# Designing a minibinder around a loop phenylalanine

A phenylalanine follows a proline in a loop of our target, a thiamine-binding protein domain-containing protein from Actinomycetota. Facing it is an 85-residue minibinder.

Target sequence: MIFRRTDLSSEKAKAEFTIEPFTDGDPGPHVKETISVAKKSGLNVEIGPFGTTVTGEQEKIFELVSDLVQTAMNNGASRVSLQVTSI

Starting binder: SAANPVYFRSPSGKAVPYDSANEARAMGIAYELMRSKGGVPSAAELEAVMKKRARQNGADPESVKSPKNQRLKQRILAALRRLAQ

Modelled complex:
Amino acid sequence: MIFRRTDLSSEKAKAEFTIEPFTDGDPGPHVKETISVAKKSGLNVEIGPFGTTVTGEQEKIFELVSDLVQTAMNNGASRVSLQVTSI
Amino acid sequence: SAANPVYFRSPSGKAVPYDSANEARAMGIAYELMRSKGGVPSAAELEAVMKKRARQNGADPESVKSPKNQRLKQRILAALRRLAQ
Repeated sequence: MIFRRTDLSSEKAKAEFTIEPFTDGDPGPHVKETISVAKKSGLNVEIGPFGTTVTGEQEKIFELVSDLVQTAMNNGASRVSLQVTSI
Repeated sequence: SAANPVYFRSPSGKAVPYDSANEARAMGIAYELMRSKGGVPSAAELEAVMKKRARQNGADPESVKSPKNQRLKQRILAALRRLAQ
């Protein structure tokens, strides 16, 4: 029997993140810079009311999450809330 | 490979189980809203919060009207009803 789902590079994942503080009006640099990093990844990015969702191959999601958290914290974030889900 | 952040307790202090990642996400959002608002927001209050948060997150507030965000709203309302029991 061949078990084809053990190849991590073929697995898909979803990262959902929210970045604080929540500013009055338009987003601050902690949000803007982090979304920019997500968009430059080439993965599917959806910006929603309760956070931003990035979808793609699992290994790329793992690498991107590290960059997202660092970018947010370097630009004034006080907290990053993150969920990573296998899909 | 379940990531399973549970941010709420039932009235007895037990974690409420979830069936999917989308349900778990909606439960977490509902829990935080109840805690921050000191009660159960109405559907109209939830939509106003969603529009405010969309702007804060870099999205168009009118994007809340999209089918995807309306499905999210309904899941959060369902989660709020479960947490309020």

Every structure here is computed, as is every verdict on binding; nothing is measured. Each step makes one change to the baseline, the best design so far.

## Step 1: A59E

Q: Should we expect A59E to preserve binding or alter it?

A: Alter it, for the worse, by prediction. Glutamate in this binder loop rests against the target's Ile47, as alanine does. A charge may suit that hydrophobic neighbour poorly, and binder Ala54 also loses the target's Pro49.

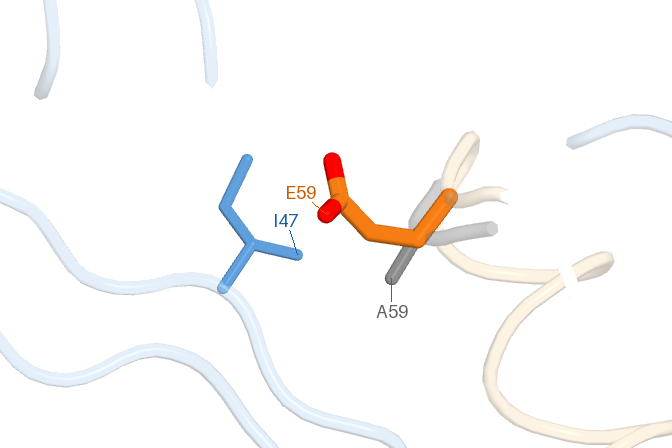
A59E beside target Ile47, with the old side chain gray, the new orange and the target blue. Only one of the repeated predictions is pictured each time, with dashes for its possible hydrogen bonds; some don't hold up in repeat predictions, and the text doesn't count them.

## Step 2: Q56E

Q: What is Q56E likely to do to binding?

A: Likely diminish it greatly. Gln56, in the binder's second helix, lies against the target's Phe22 and Thr23, hydrogen-bonding to the latter's backbone. With glutamate, no reliable pose emerges. Perhaps the lost amide donor matters, or the target's nearby Asp24 repels the charge.

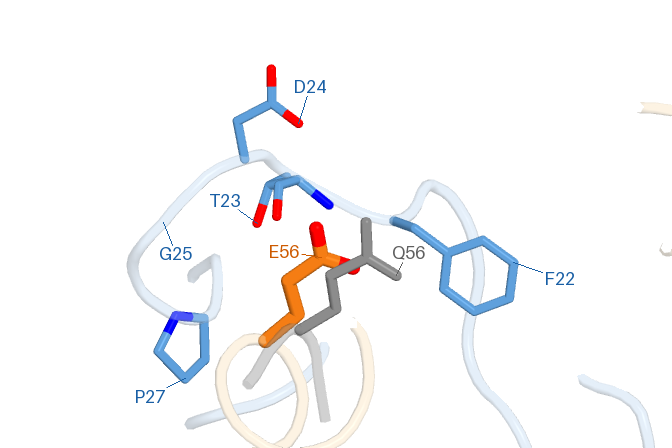
Q56E with target Phe22, Thr23, Asp24, Gly25 and Pro27.

## Step 3: I29V

Q: Is I29V predicted to bind more strongly or weakly than the baseline?

A: More strongly, and it becomes the baseline. Both side chains reach from the binder's first helix to the target's Phe50. The backbone of binder Ala21 and Asn22 gains hydrogen bonds to the target's Glu16, while binder Arg25 loses its salt bridge there. The helix may be settling more favorably.

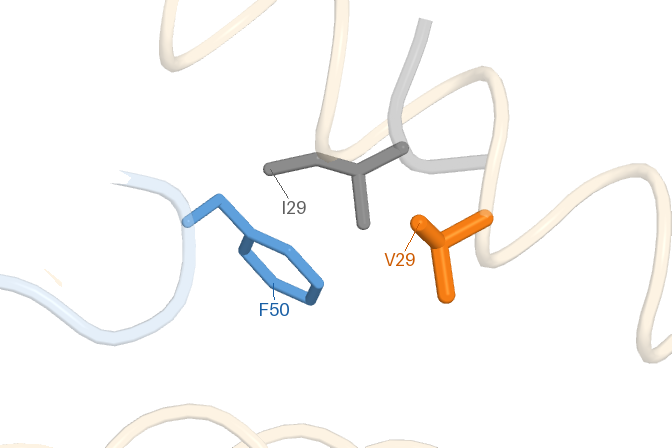
I29V and target Phe50, with the old binder overlaid on the new pose.

## Step 4: S1M

Q: Should we expect S1M to affect binding?

A: No, predicted binding holds about level, and Ser1 stays. This terminal serine touches the target's Ile87, whereas methionine finds no lasting partner, so the contact seems dispensable.

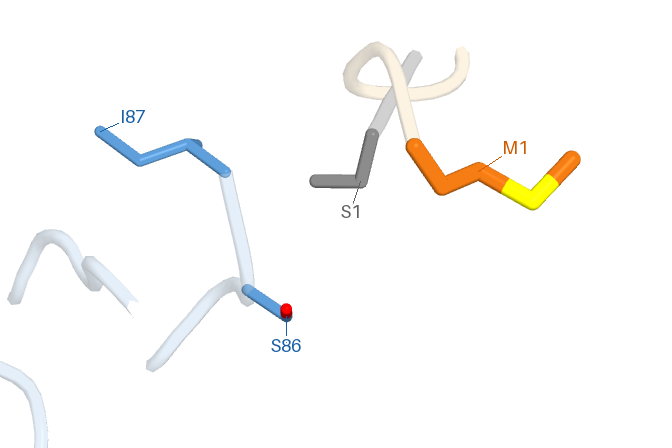
S1M near target Ser86 and Ile87.

## Step 5: R55D

Q: What is the likely effect of R55D?

A: Much weaker predicted binding. Arg55, in the binder's second helix, lies along the target's Gly25 and forms a salt bridge with its Asp26. Aspartate holds neither, and the pose shifts, plausibly because acid now faces acid.

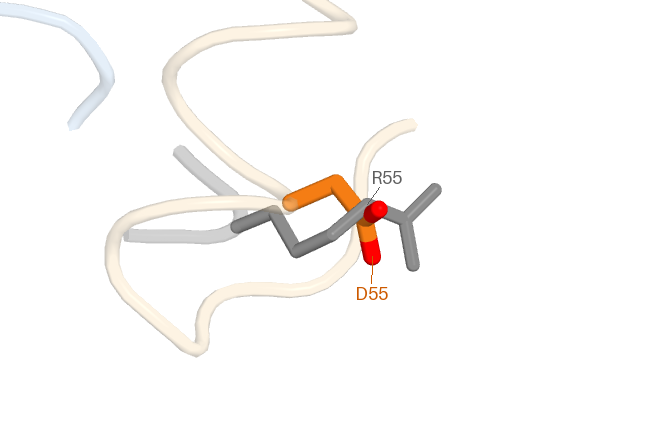
R55D, with the old binder overlaid on the new pose.

## Step 6: N22M

Q: Is N22M a stronger or weaker binder in the model?

A: Weaker. Asn22, in the binder's first helix, nestles against the target's Glu16, Phe50 and Gly51, hydrogen-bonding to Thr53 and, through its own backbone, to Glu16. Methionine keeps none of this steadily, suggesting a need for a compact polar group.

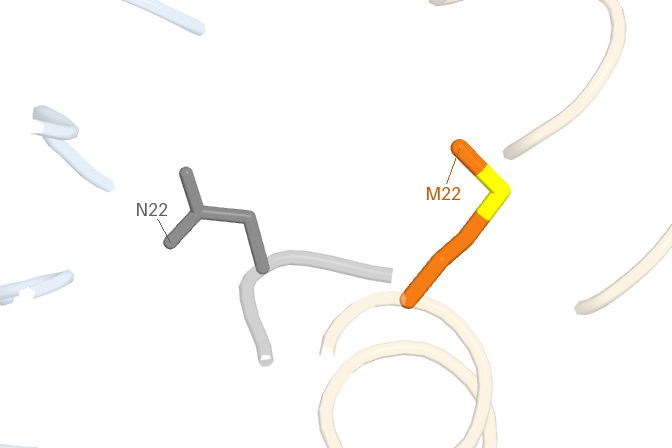
N22M, with the old binder overlaid on the new pose.

## Step 7: V29H

Q: Should we expect V29H to leave binding intact?

A: No, it is predicted to weaken it. Histidine keeps valine's contact with the target's Phe50 and also reaches its Phe22. A polar ring may sit poorly between these aromatics, though the contacts don't settle the cause.

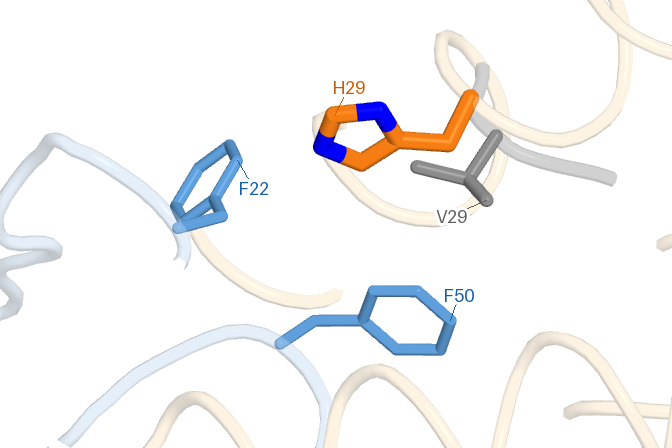
V29H with target Phe22 and Phe50.

## Step 8: V29F

Q: What is V29F likely to do to binding?

A: Likely little, so valine stays. Phenylalanine meets the target's Phe50 just as valine does. Since this larger ring fits, bulk alone seems not to explain histidine's result.

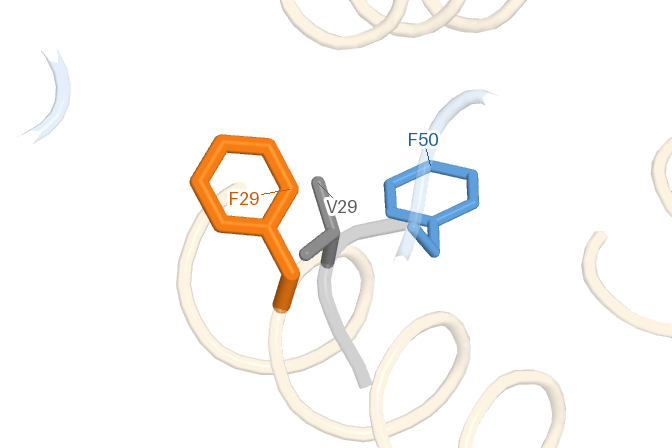
V29F beside target Phe50.

## Step 9: S20F

Q: Is S20F predicted to be stronger or weaker than the baseline?

A: Far weaker. Ser20, in the loop before the binder's first helix, hydrogen-bonds to the target's Glu16. Phenylalanine instead leans on the target's Lys14 and Glu16, and binder Ala21 stops packing against Glu16. The ring probably crowds a polar spot.

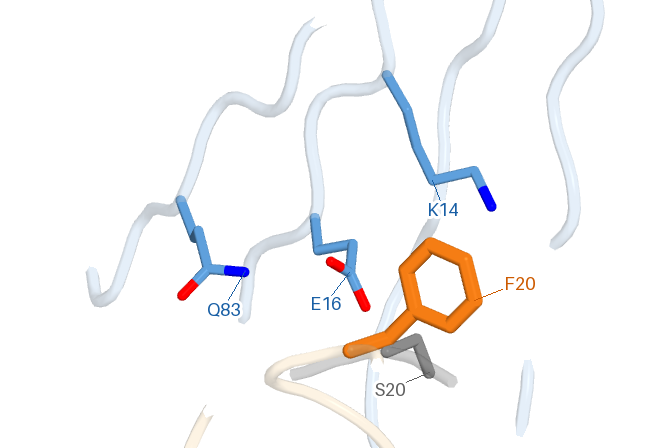
S20F with target Lys14, Glu16 and Gln83.

## Step 10: R25V

Q: Should we expect R25V to alter binding?

A: Yes, for the worse, the model says. From the binder's first helix, Arg25 lies against the target's Thr18 and hydrogen-bonds to the backbone of its Phe50. Valine only grazes Phe50, apparently lacking both the reach and the donor.

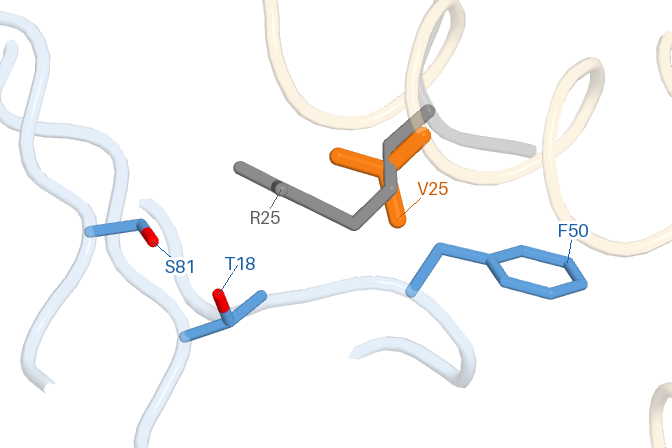
R25V with target Thr18, Phe50 and Ser81.

## Step 11: A26V

Q: What is A26V likely to do to binding?

A: Likely diminish it. Alanine and valine both touch the target's Phe50 from the first helix, but with valine, binder Arg25 loses its hydrogen bond to that residue's backbone. The branched side chain may hold the helix too far off.

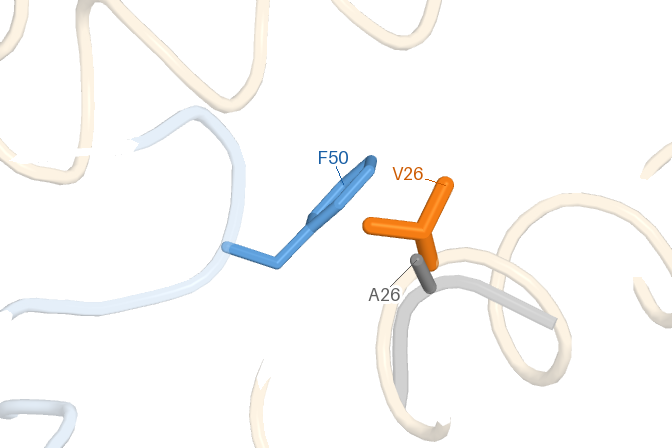
A26V beside target Phe50.

## Step 12: K68R

Q: Is K68R a stronger or weaker binder by prediction?

A: Neither, and Lys68 stays. Either residue forms a salt bridge from the binder's fourth helix to the target's Glu46, so charge seems to matter more than shape.

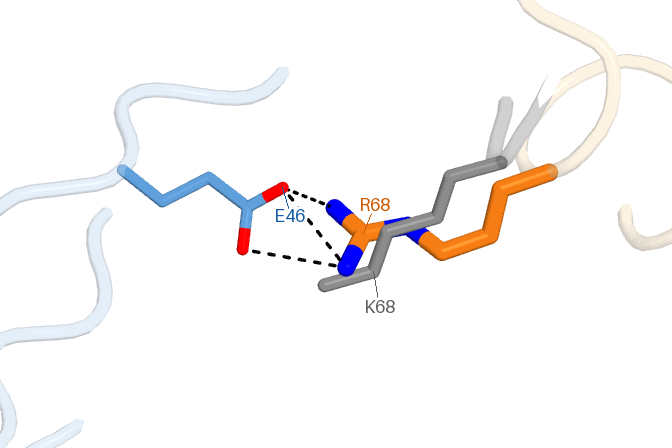
K68R beside target Glu46.

## Step 13: A59S

Q: Should we expect A59S to preserve binding?

A: Yes, roughly, by prediction, and alanine remains. Serine keeps the target's Ile47 while letting go of its Gly48. Given glutamate's result, this spot appears to prefer small, uncharged residues.

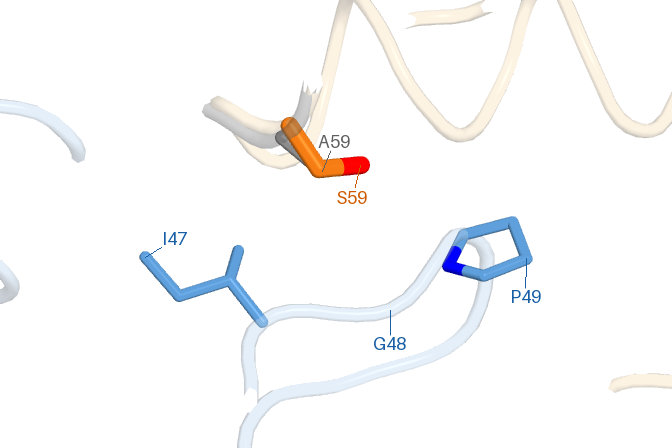
A59S with target Ile47, Gly48 and Pro49.

## Step 14: V29T

Q: What is V29T likely to do to binding?

A: Likely next to nothing, so valine remains. Threonine has a similar shape and still meets the target's Phe50. Polarity alone therefore seems not to explain histidine's result either.

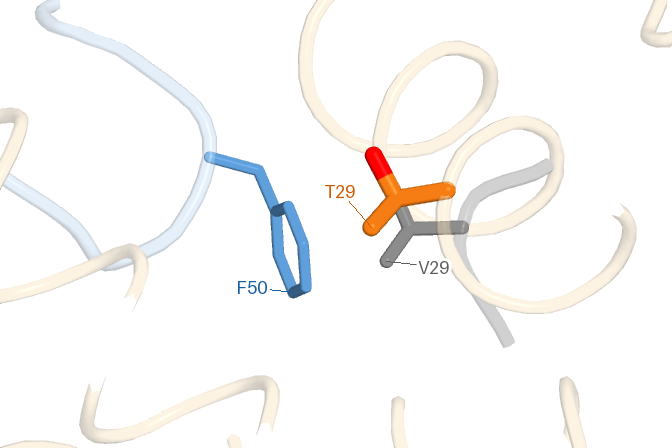
V29T beside target Phe50.

## Step 15: D19S

Q: Is D19S predicted to be stronger or weaker than the baseline?

A: About on par, and Asp19 stays. Both residues only brush the target's Lys14 from a binder loop, so the charge probably contributes little.

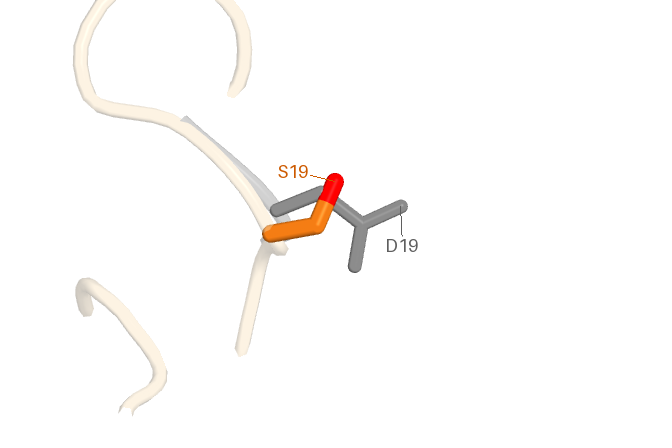
Close-up of D19S on the binder.

## Step 16: R53K

Q: Should we expect R53K to alter binding?

A: Yes, for the better, by prediction, and it joins the baseline. Arg53, in the binder's second helix, spans the target's Phe22, Pro49 and Phe50. Lysine keeps Pro49, while binder Leu72 gains contact with Phe50. The slimmer side chain may let its neighbours close in.

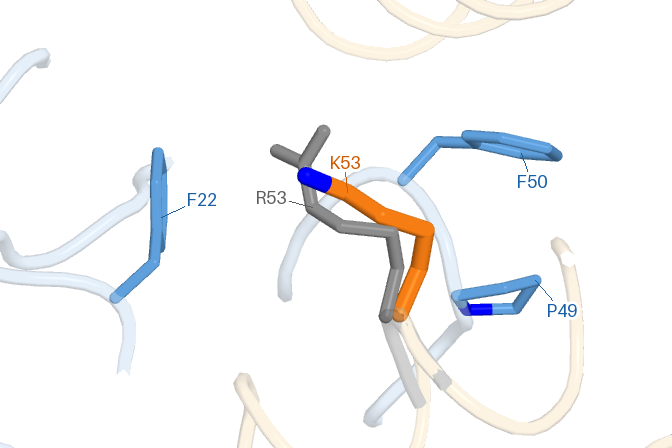
R53K with target Phe22, Pro49 and Phe50.

## Step 17: A26G

Q: What is A26G likely to do to binding?

A: Likely enhance it, and we carry it forward. Glycine scarcely meets the target's Phe50, which alanine rests against, while binder Ala21 regains its packing on the target's Glu16. Together with valine's result, this suggests that less bulk lets the helix sit closer.

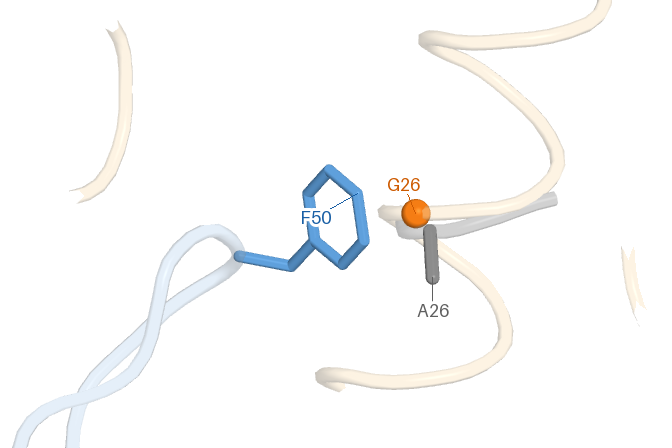
A26G beside target Phe50.

## Step 18: N22L

Q: Is N22L a stronger or weaker binder in the model?

A: Weaker. Leucine keeps asparagine's packing and its backbone bond to the target's Glu16, but loses the hydrogen bonds to the target's Thr53 and Thr52 backbone. Binder Arg25 also loses its bond to the target's Phe50. As with methionine, the missing amide is the likely cause.

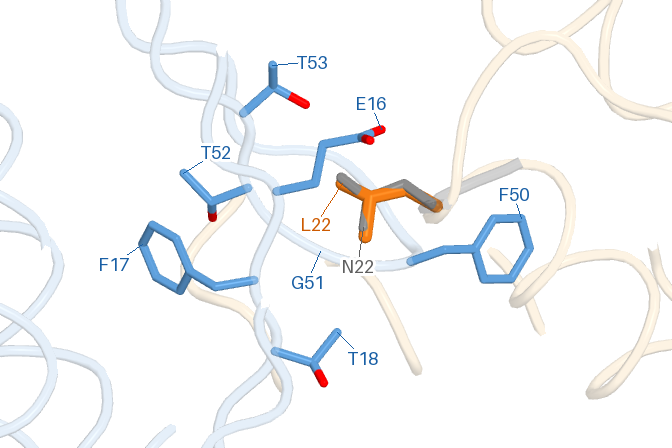
N22L with target Glu16, Phe50, Gly51, Thr52 and Thr53.

## Step 19: N69D

Q: Should we expect N69D to leave binding intact?

A: Yes, predicted binding is about the same, and Asn69 stays. Both residues reach the target's Pro49 from the binder's fourth helix, so their shared shape may be what counts.

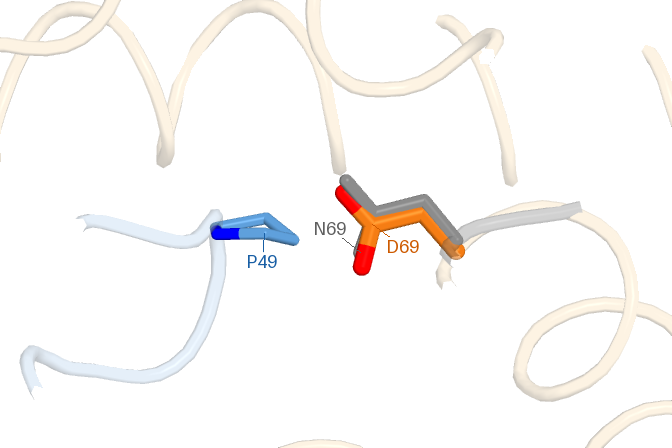
N69D beside target Pro49.

## What this target wants

The best design carries I29V, R53K and A26G. It is predicted to bind far better than the start, with a confidently modelled interface.

Final binder: SAANPVYFRSPSGKAVPYDSANEARGMGVAYELMRSKGGVPSAAELEAVMKKKARQNGADPESVKSPKNQRLKQRILAALRRLAQ

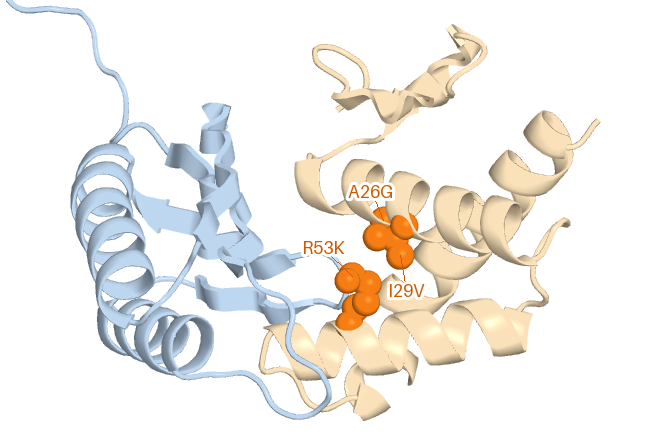
The final complex, target pale blue and binder pale orange, with changed side chains as orange spheres.

Around the target's Pro49 and Phe50, the predictions favor close packing without crowding. Binder Val29, Met50, Lys53, Ala54, Asn69 and Leu72 surround this loop in the final model. Glycine is preferred at binder position 26, and lysine over arginine at 53. Position 29 accepts valine, threonine or phenylalanine, with isoleucine and histidine faring worse.

Along the target's strands, they favor hydrogen bonding: binder Ser20 to Glu16, and binder Asn22 to Glu16, Thr52 and Thr53. The binder's long Arg25 reaches the backbone of the target's Phe50. Hydrophobic replacements fare worse at each of these positions.

Toward the target's loop around Asp24 and Asp26, they favor binder Arg55 and Gln56, where acids are especially costly. Elsewhere on the binder, they favor a positive charge at 68, facing the target's Glu46, and a small, uncharged residue rather than glutamate at 59, beside the target's Ile47.